The starting design is a 79-residue helical minibinder directed at a coactosin family protein from Streptomyces. Its three helices lie against a mostly helical stretch of the target surface. All structures and outcomes described here are computed, and none comes from a binding experiment.

Target sequence: MEISADVKDAYETVRRSDSSIRWATFVYSGNVLVLDQTGSDHEAFLARLPQDAPVFAYYRAEVPVADATRTRFAFITWVGSNTSPLKKGKIPVDKPAIKQIIKDFSADITTSDPAELAYERIQDKLSAASY

Starting design: SSNLSPQESRDVLEFLEEQLEFSKGRTEEELEETMEFYNTLDDLREVYRMVSEVETEDPEIQEFIRLFKRIIERILARN

In silico complex, binder last:
């Protein structure tokens, strides 16, 4: 698969401590993974998750860890429930290449259930993650 | 069962080429793990049907189809 340069650029933007951008979504355009959208509002993030396609995302969240609040990052794979079987099968095969670009995350979340991507659920997964 | 449309055949062959390329650097167990990503057995049965119906003259793809189907058959047999 090919991965557009804007994917790495958006990943780095979400990682930067001086950026207000909290998340980026990435979608297939043919066999190329491209940037879909960036944002800071959680409800806008949820609005990018279609029922009939996969979306990858990189998500920055503030989580309580011991006595502090820490910034942690999740790699999110959304799989719309109506995604075709061939498209579902591409996801795990393409993930290693995507993770060669999106390297810095504490949790790897895969779901078809939007309730699992409520902000508090993302925080819980990041708090439970090793490190 | 129906025959694949021309677009479906292109999509299935592209899918198989990607799966084959993935498999060259990995074990059969790693390939089988990717198939657990299908949420339902019906999804897996549909992929099995598509790869069974696609036609190709590429002997490497033909051999890979046999492996791919055998893995799916094992998963289906134990469920």

The binder's first helix meets target L86, G89, K90 and V93, its second reaches across to target P92 and T110, and its third covers target P85. Salt bridges join binder E18 to target K90 and binder D43 to target K88. Every substitution is in the binder, and each mutant is compared with the parent sequence, meaning the best design up to that point.

The first mutant combines F15->M, F22->I and F37->L. F15 rests on target L86 and G89, F22 on target V93, and F37 on target V79, I91, P92 and T110. The predicted effect is strongly negative. No reliable binding arrangement emerges, perhaps because the flexible or branched replacements cover less surface than the flat rings.

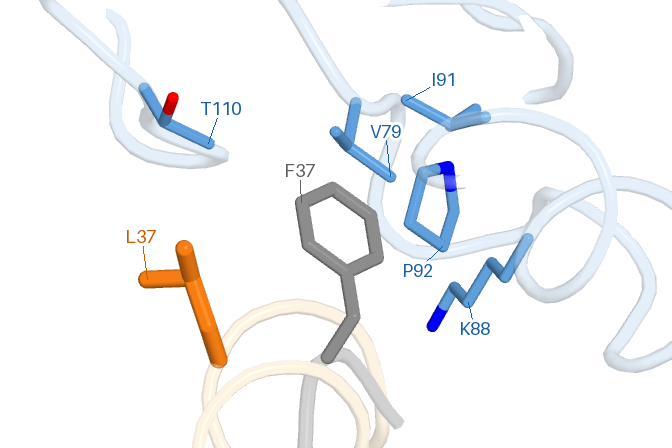
F37->L near target V79, K88, I91, P92 and T110, with the old side chain gray, the new one orange and target residues blue. Each close-up shows one of several predicted models, with close polar atoms joined by dashes; the description keeps to bonds found in a majority of the models.

F22->K and F37->L alter two of the same rings, while Y38->Q replaces one lying against target P85, K88 and G89. This set is predicted to be very harmful. The binder's position becomes uncertain, plausibly because polar side chains make poor cover for a largely nonpolar patch.

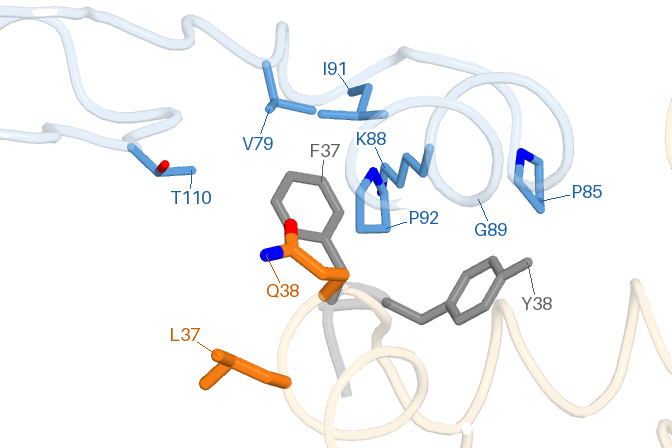
Y38->Q and F37->L, overlaid on the parent pose, with target P85, K88, I91 and P92.

R26->V, T34->W and D43->Y change a loop residue grazing target P96, a contact with target P92, and the aspartate beside target P85 and K88. The predicted effect is large and negative, with no dependable model of the complex. Losing the K88 salt bridge or crowding P92 could each contribute.

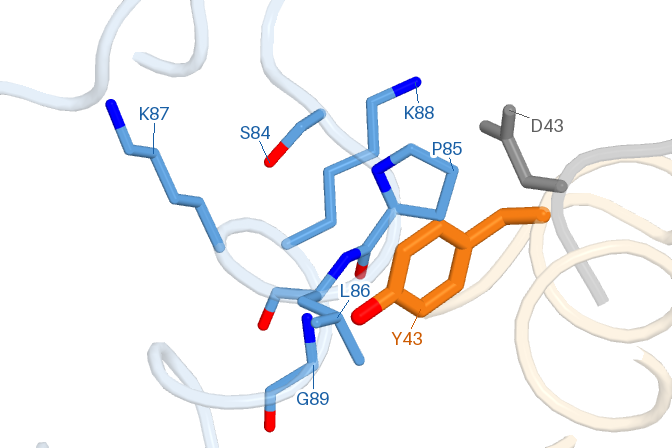
D43->Y, overlaid on the parent pose, with target P85 and K88.

Next come D11->E, E18->H and V47->S. D11 skims target L86, V47 contacts target P85, and E18 pairs with target K90 but lies close to the like-charged target D94. Together they are predicted to be helpful, and this mutant becomes the parent sequence. H18 touches target N31 and K90 and hydrogen-bonds to D94, while E11 and S47 make only faint contact. Binder F15 gains target K90, and binder F37 loses target V79, I91 and T110. Relief of charge repulsion may help, although no substitution is tested alone.

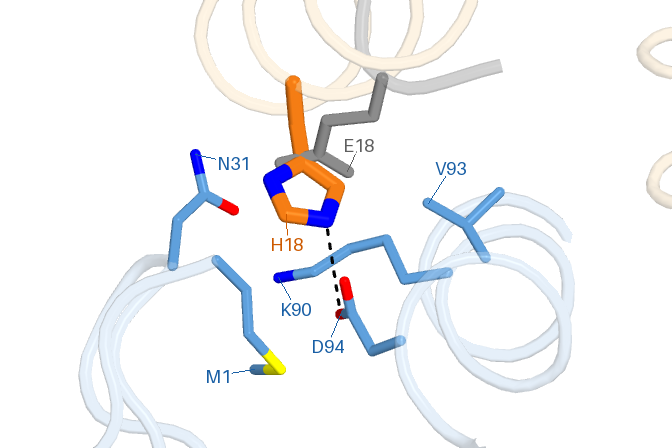
E18->H with target N31, K90, V93 and D94.

In the new parent sequence, F15 touches target L86, G89 and K90, and D43 still pairs with target K88. Combining F15->H with D43->F has a strongly negative predicted effect. The complex is no longer well defined, possibly because a nonpolar contact turns polar just as a charge pair disappears.

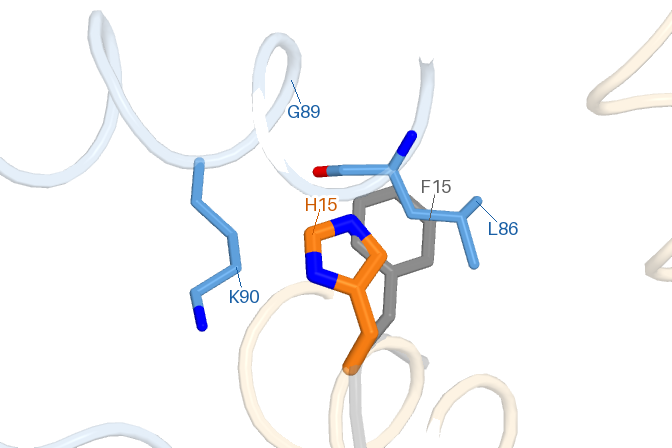
F15->H, overlaid on the parent pose, with target L86, G89 and K90.

F22->Y, Y38->L and E46->D are tested together. F22 sits on target V93 and E46 on target P85, while Y38 now meets target K88, I91, P92 and T110 and hydrogen-bonds to target K95. The mutant is predicted to be very harmful, and its placement is unreliable. Leucine cannot supply that hydrogen bond, though the added hydroxyl at 22 or the shorter acid at 46 may also matter.

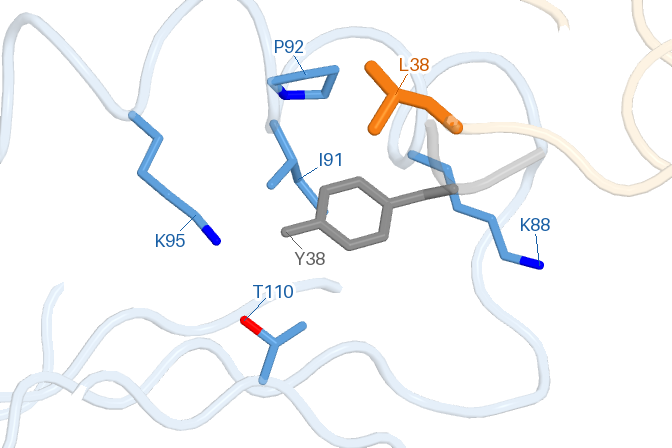
Y38->L with target K88, I91, P92, K95 and T110.

E14->R and E46->I act on a residue with a backbone hydrogen bond to target N31 and on the glutamate against target P85. The predicted effect is sharply negative. I46 still reaches P85, but R14 finds no lasting partner, and binder F15 and H18 both lose target K90. Removing two acids and adding a base may be unfavorable near this lysine-rich surface.

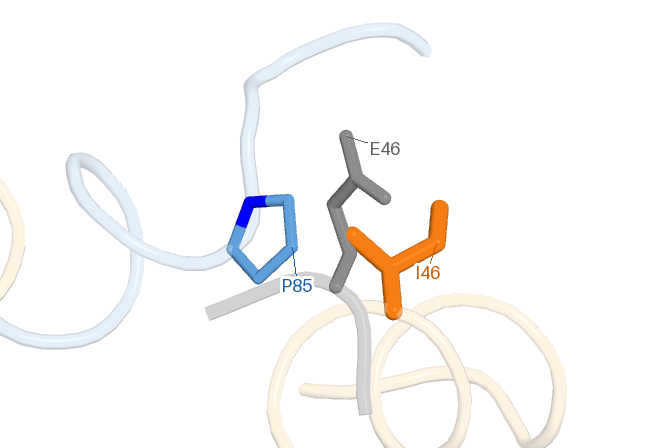
E46->I with target P85.

H18->E reverses the earlier change beside target N31, K90 and D94. It comes with N39->F, at a loop residue that touches target P85 and K88 and hydrogen-bonds to the P85 backbone. The predicted effect is positive, and both are carried into the parent sequence. E18 regains its salt bridge to K90, and F39 spreads over target P85, K88 and G89. Binder F22 adds target P92 and F37 recovers target T110, although F15 loses target G89 and K90. The new ring probably covers this surface well, but its share cannot be separated from that of the salt bridge.

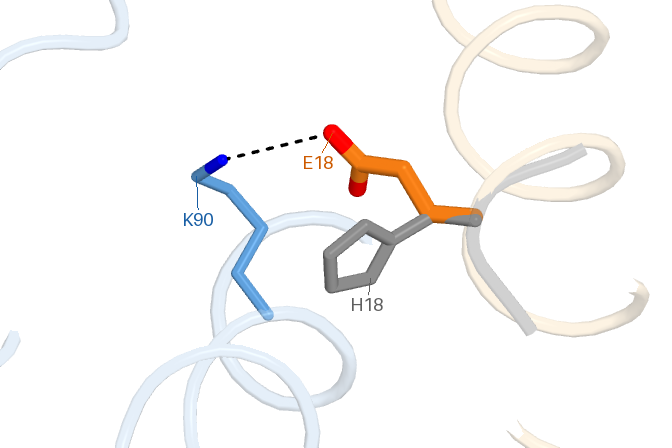
H18->E with target K90, the earlier binder overlaid on the new pose.

Q19->N shortens a side chain that hydrogen-bonds to the backbone of target G89, and S47->I enlarges one that just reaches target P85. The pair is predicted to be harmless, with no clear gain, so the parent sequence stays. N19 only brushes target G89 and V93, while I47 settles against P85. Either the loss and gain offset each other, or neither matters much.

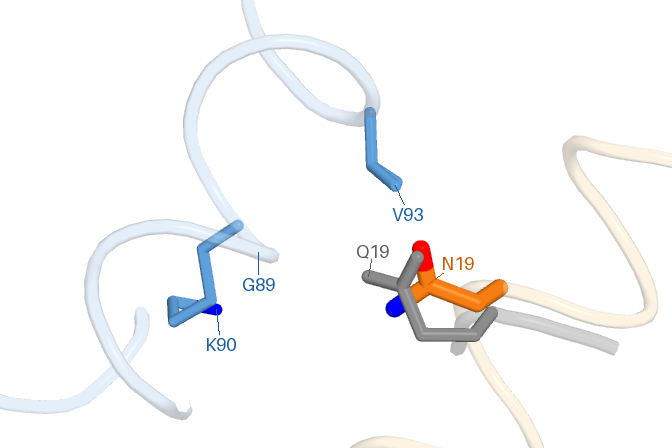
Q19->N with target G89, K90 and V93.

E11->D, L20->R and G25->S involve a residue skimming target L86 and two with no persistent target contact. The predicted effect is neutral, and none is kept. The contacts are essentially unchanged, which suggests that these positions lie outside the working interface.

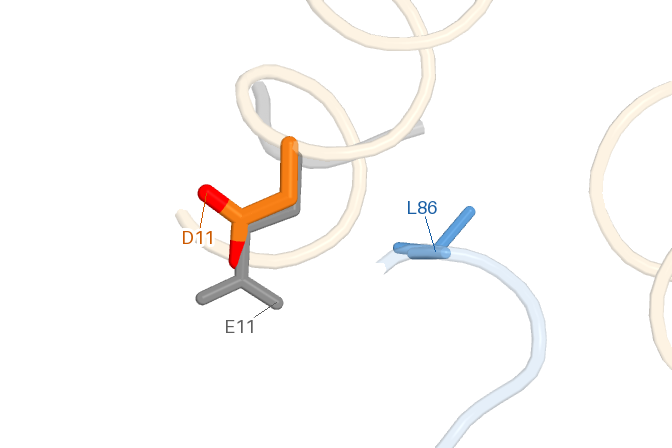
E11->D with target L86.

Q19->F, F22->A and F39->L replace the hydrogen-bond donor to target G89, the ring on target P92 and V93, and the ring over target P85, K88 and G89. This mutant is predicted to be severely harmful. It has no trustworthy docked position, probably because alanine and leucine leave much of the rings' footprint uncovered.

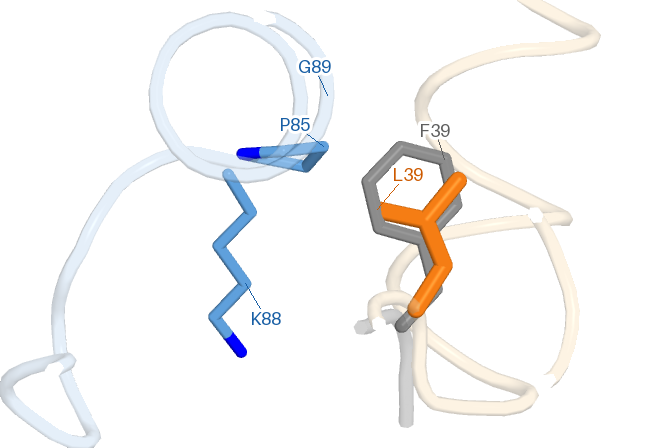
F39->L with target P85, K88 and G89.

Q19->I and F22->L revisit those contacts with target G89, P92 and V93, alongside Y38->R. Y38 in this parent sequence lies on target I91 and P92 and hydrogen-bonds to target K95. A strongly negative effect is predicted, and the binder cannot be placed with confidence. Two rings are gone, and arginine may also be repelled by K95.

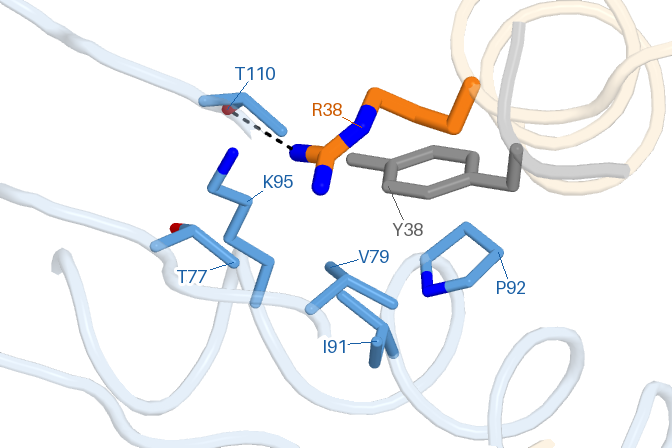
Y38->R with target I91, P92, K95 and T110.

The same positions, facing target G89, I91, P92, V93 and K95, all take polar residues in Q19->H, F22->S and Y38->Q. The combination is predicted to be very harmful. No convincing complex forms, consistent with a need for nonpolar bulk around P92.

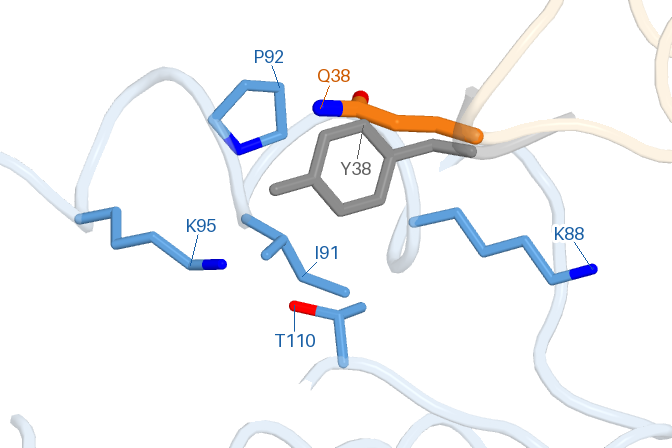
Y38->Q, overlaid on the parent pose, with target I91, P92 and K95.

V12->K changes a marginal contact with target L86, and Q19->W changes the partner of target G89. These substitutions are predicted to be harmless but offer no advantage, and the parent sequence is retained. K12 stays marginal, while W19 keeps a hydrogen bond to the G89 backbone and also reaches target P92 and V93. Position 19 appears to have room for a large side chain, although the extra contact brings no evident benefit here.

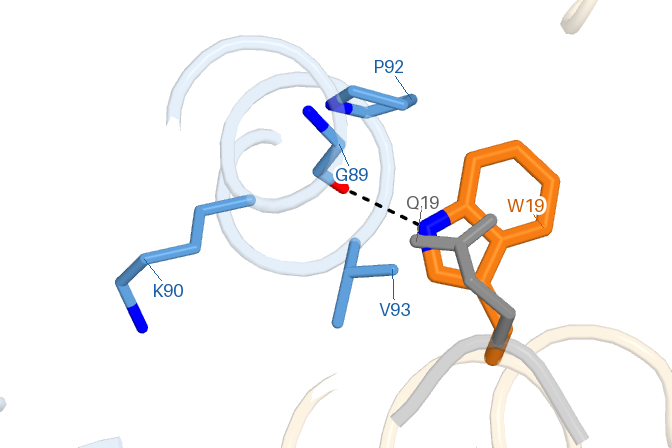
Q19->W with target G89, K90, P92 and V93.

Y38->F removes the hydroxyl that bonds to target K95, and D43->R reverses the charge paired with target K88. Their predicted effect is strongly negative, leaving the binding arrangement unresolved. Both lysines would lose a partner, and R43 may actively repel K88.

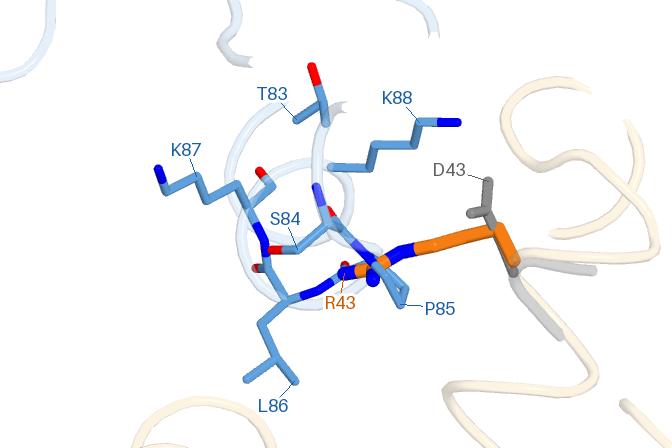
D43->R, overlaid on the parent pose, with target P85, K87 and K88.

E11->M, Y38->Q and D43->L alter the light contact with target L86, the ring on target I91 and P92, and the salt bridge to target K88. This mutant is predicted to be highly harmful, and no reliable placement is found. Given the earlier tolerance at position 11, the lost ring and charge pair are the likelier causes.

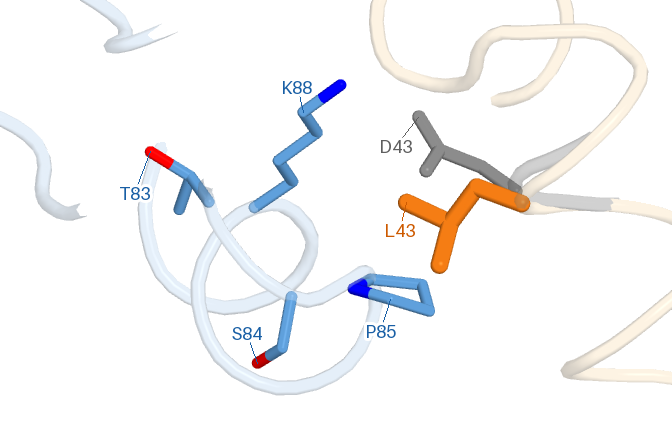
D43->L, overlaid on the parent pose, with target P85 and K88.

E11->H, E18->I and Y38->F affect the residue skimming target L86 and the polar links to target K90 and K95. The predicted effect is large and negative. H11 remains peripheral, I18 touches target V93, and F38 still covers target I91 and P92, but both polar links are gone. Nonpolar contact apparently does not make up for them.

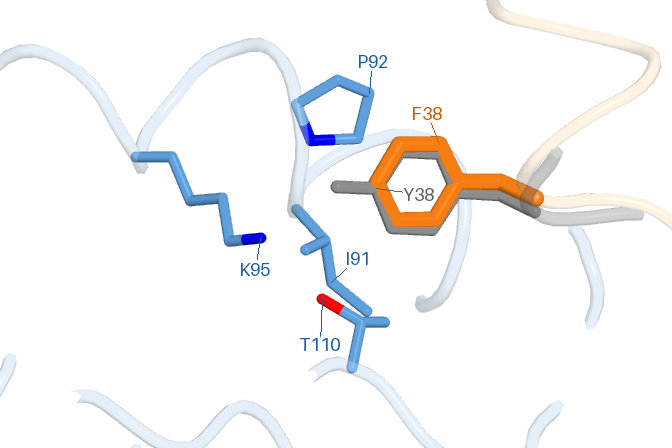
Y38->F with target I91, P92, K95 and T110.

V12->P changes a helical residue at the edge of target L86, and F22->L replaces the ring on target P92 and V93. The pair is predicted to be very harmful. Both new residues keep the same partners, so the contacts do not explain the result. Proline may distort the first helix, or leucine may fit less snugly than the ring.

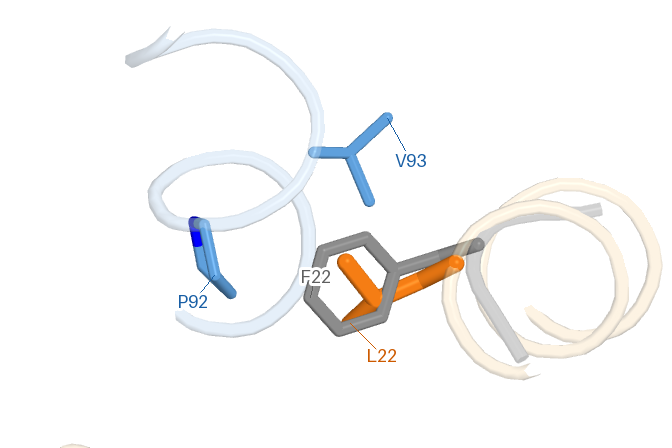
F22->L with target P92 and V93.

The best design overall is the one obtained with H18->E and N39->F. It differs from the start by D11->E, N39->F and V47->S, and its confidently modelled interface is predicted to be far better than the original.

Final design: SSNLSPQESREVLEFLEEQLEFSKGRTEEELEETMEFYFTLDDLRESYRMVSEVETEDPEIQEFIRLFKRIIERILARN

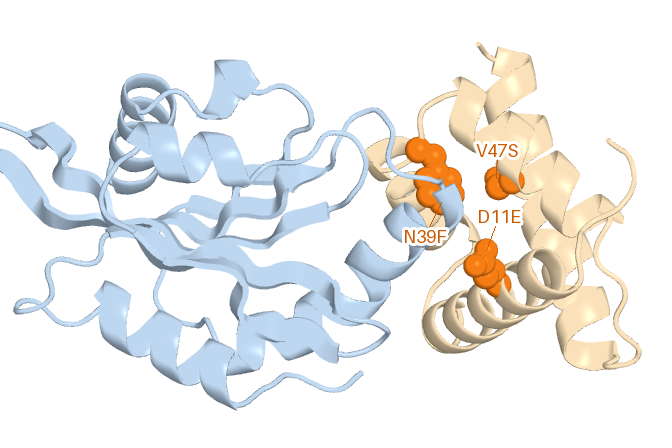
The final complex, with the target pale blue, the binder pale orange and side chains that differ from the start as orange spheres.

For this target, the predictions favor aromatic cover over the stretch from P85 to V93. Binder F15 lies on target L86, F22 on target P92 and V93, Y38 on target I91 and P92, and F39 on target P85, K88 and G89, with F37 reaching target T110. Binder T34, E46 and M50 add contacts with target P92, P85 and L86, respectively.

The predictions also favor polar partners for the target's lysines: aspartate at binder position 43 for K88, the tyrosine hydroxyl at 38 for K95, and glutamate at 18 for K90, though histidine is also accommodated at 18. Binder positions 11, 19, 20, 25 and 47 accept some variation, and position 12 accepts lysine.

They disfavor replacing the rings with smaller or polar side chains, removing the lysines' partners, adding positive charge opposite those lysines, and placing proline in the first helix. Every mutant that changes binder F22, Y38 or D43 is predicted to be much worse, but each carries other substitutions, so these preferences are inferred from recurring patterns.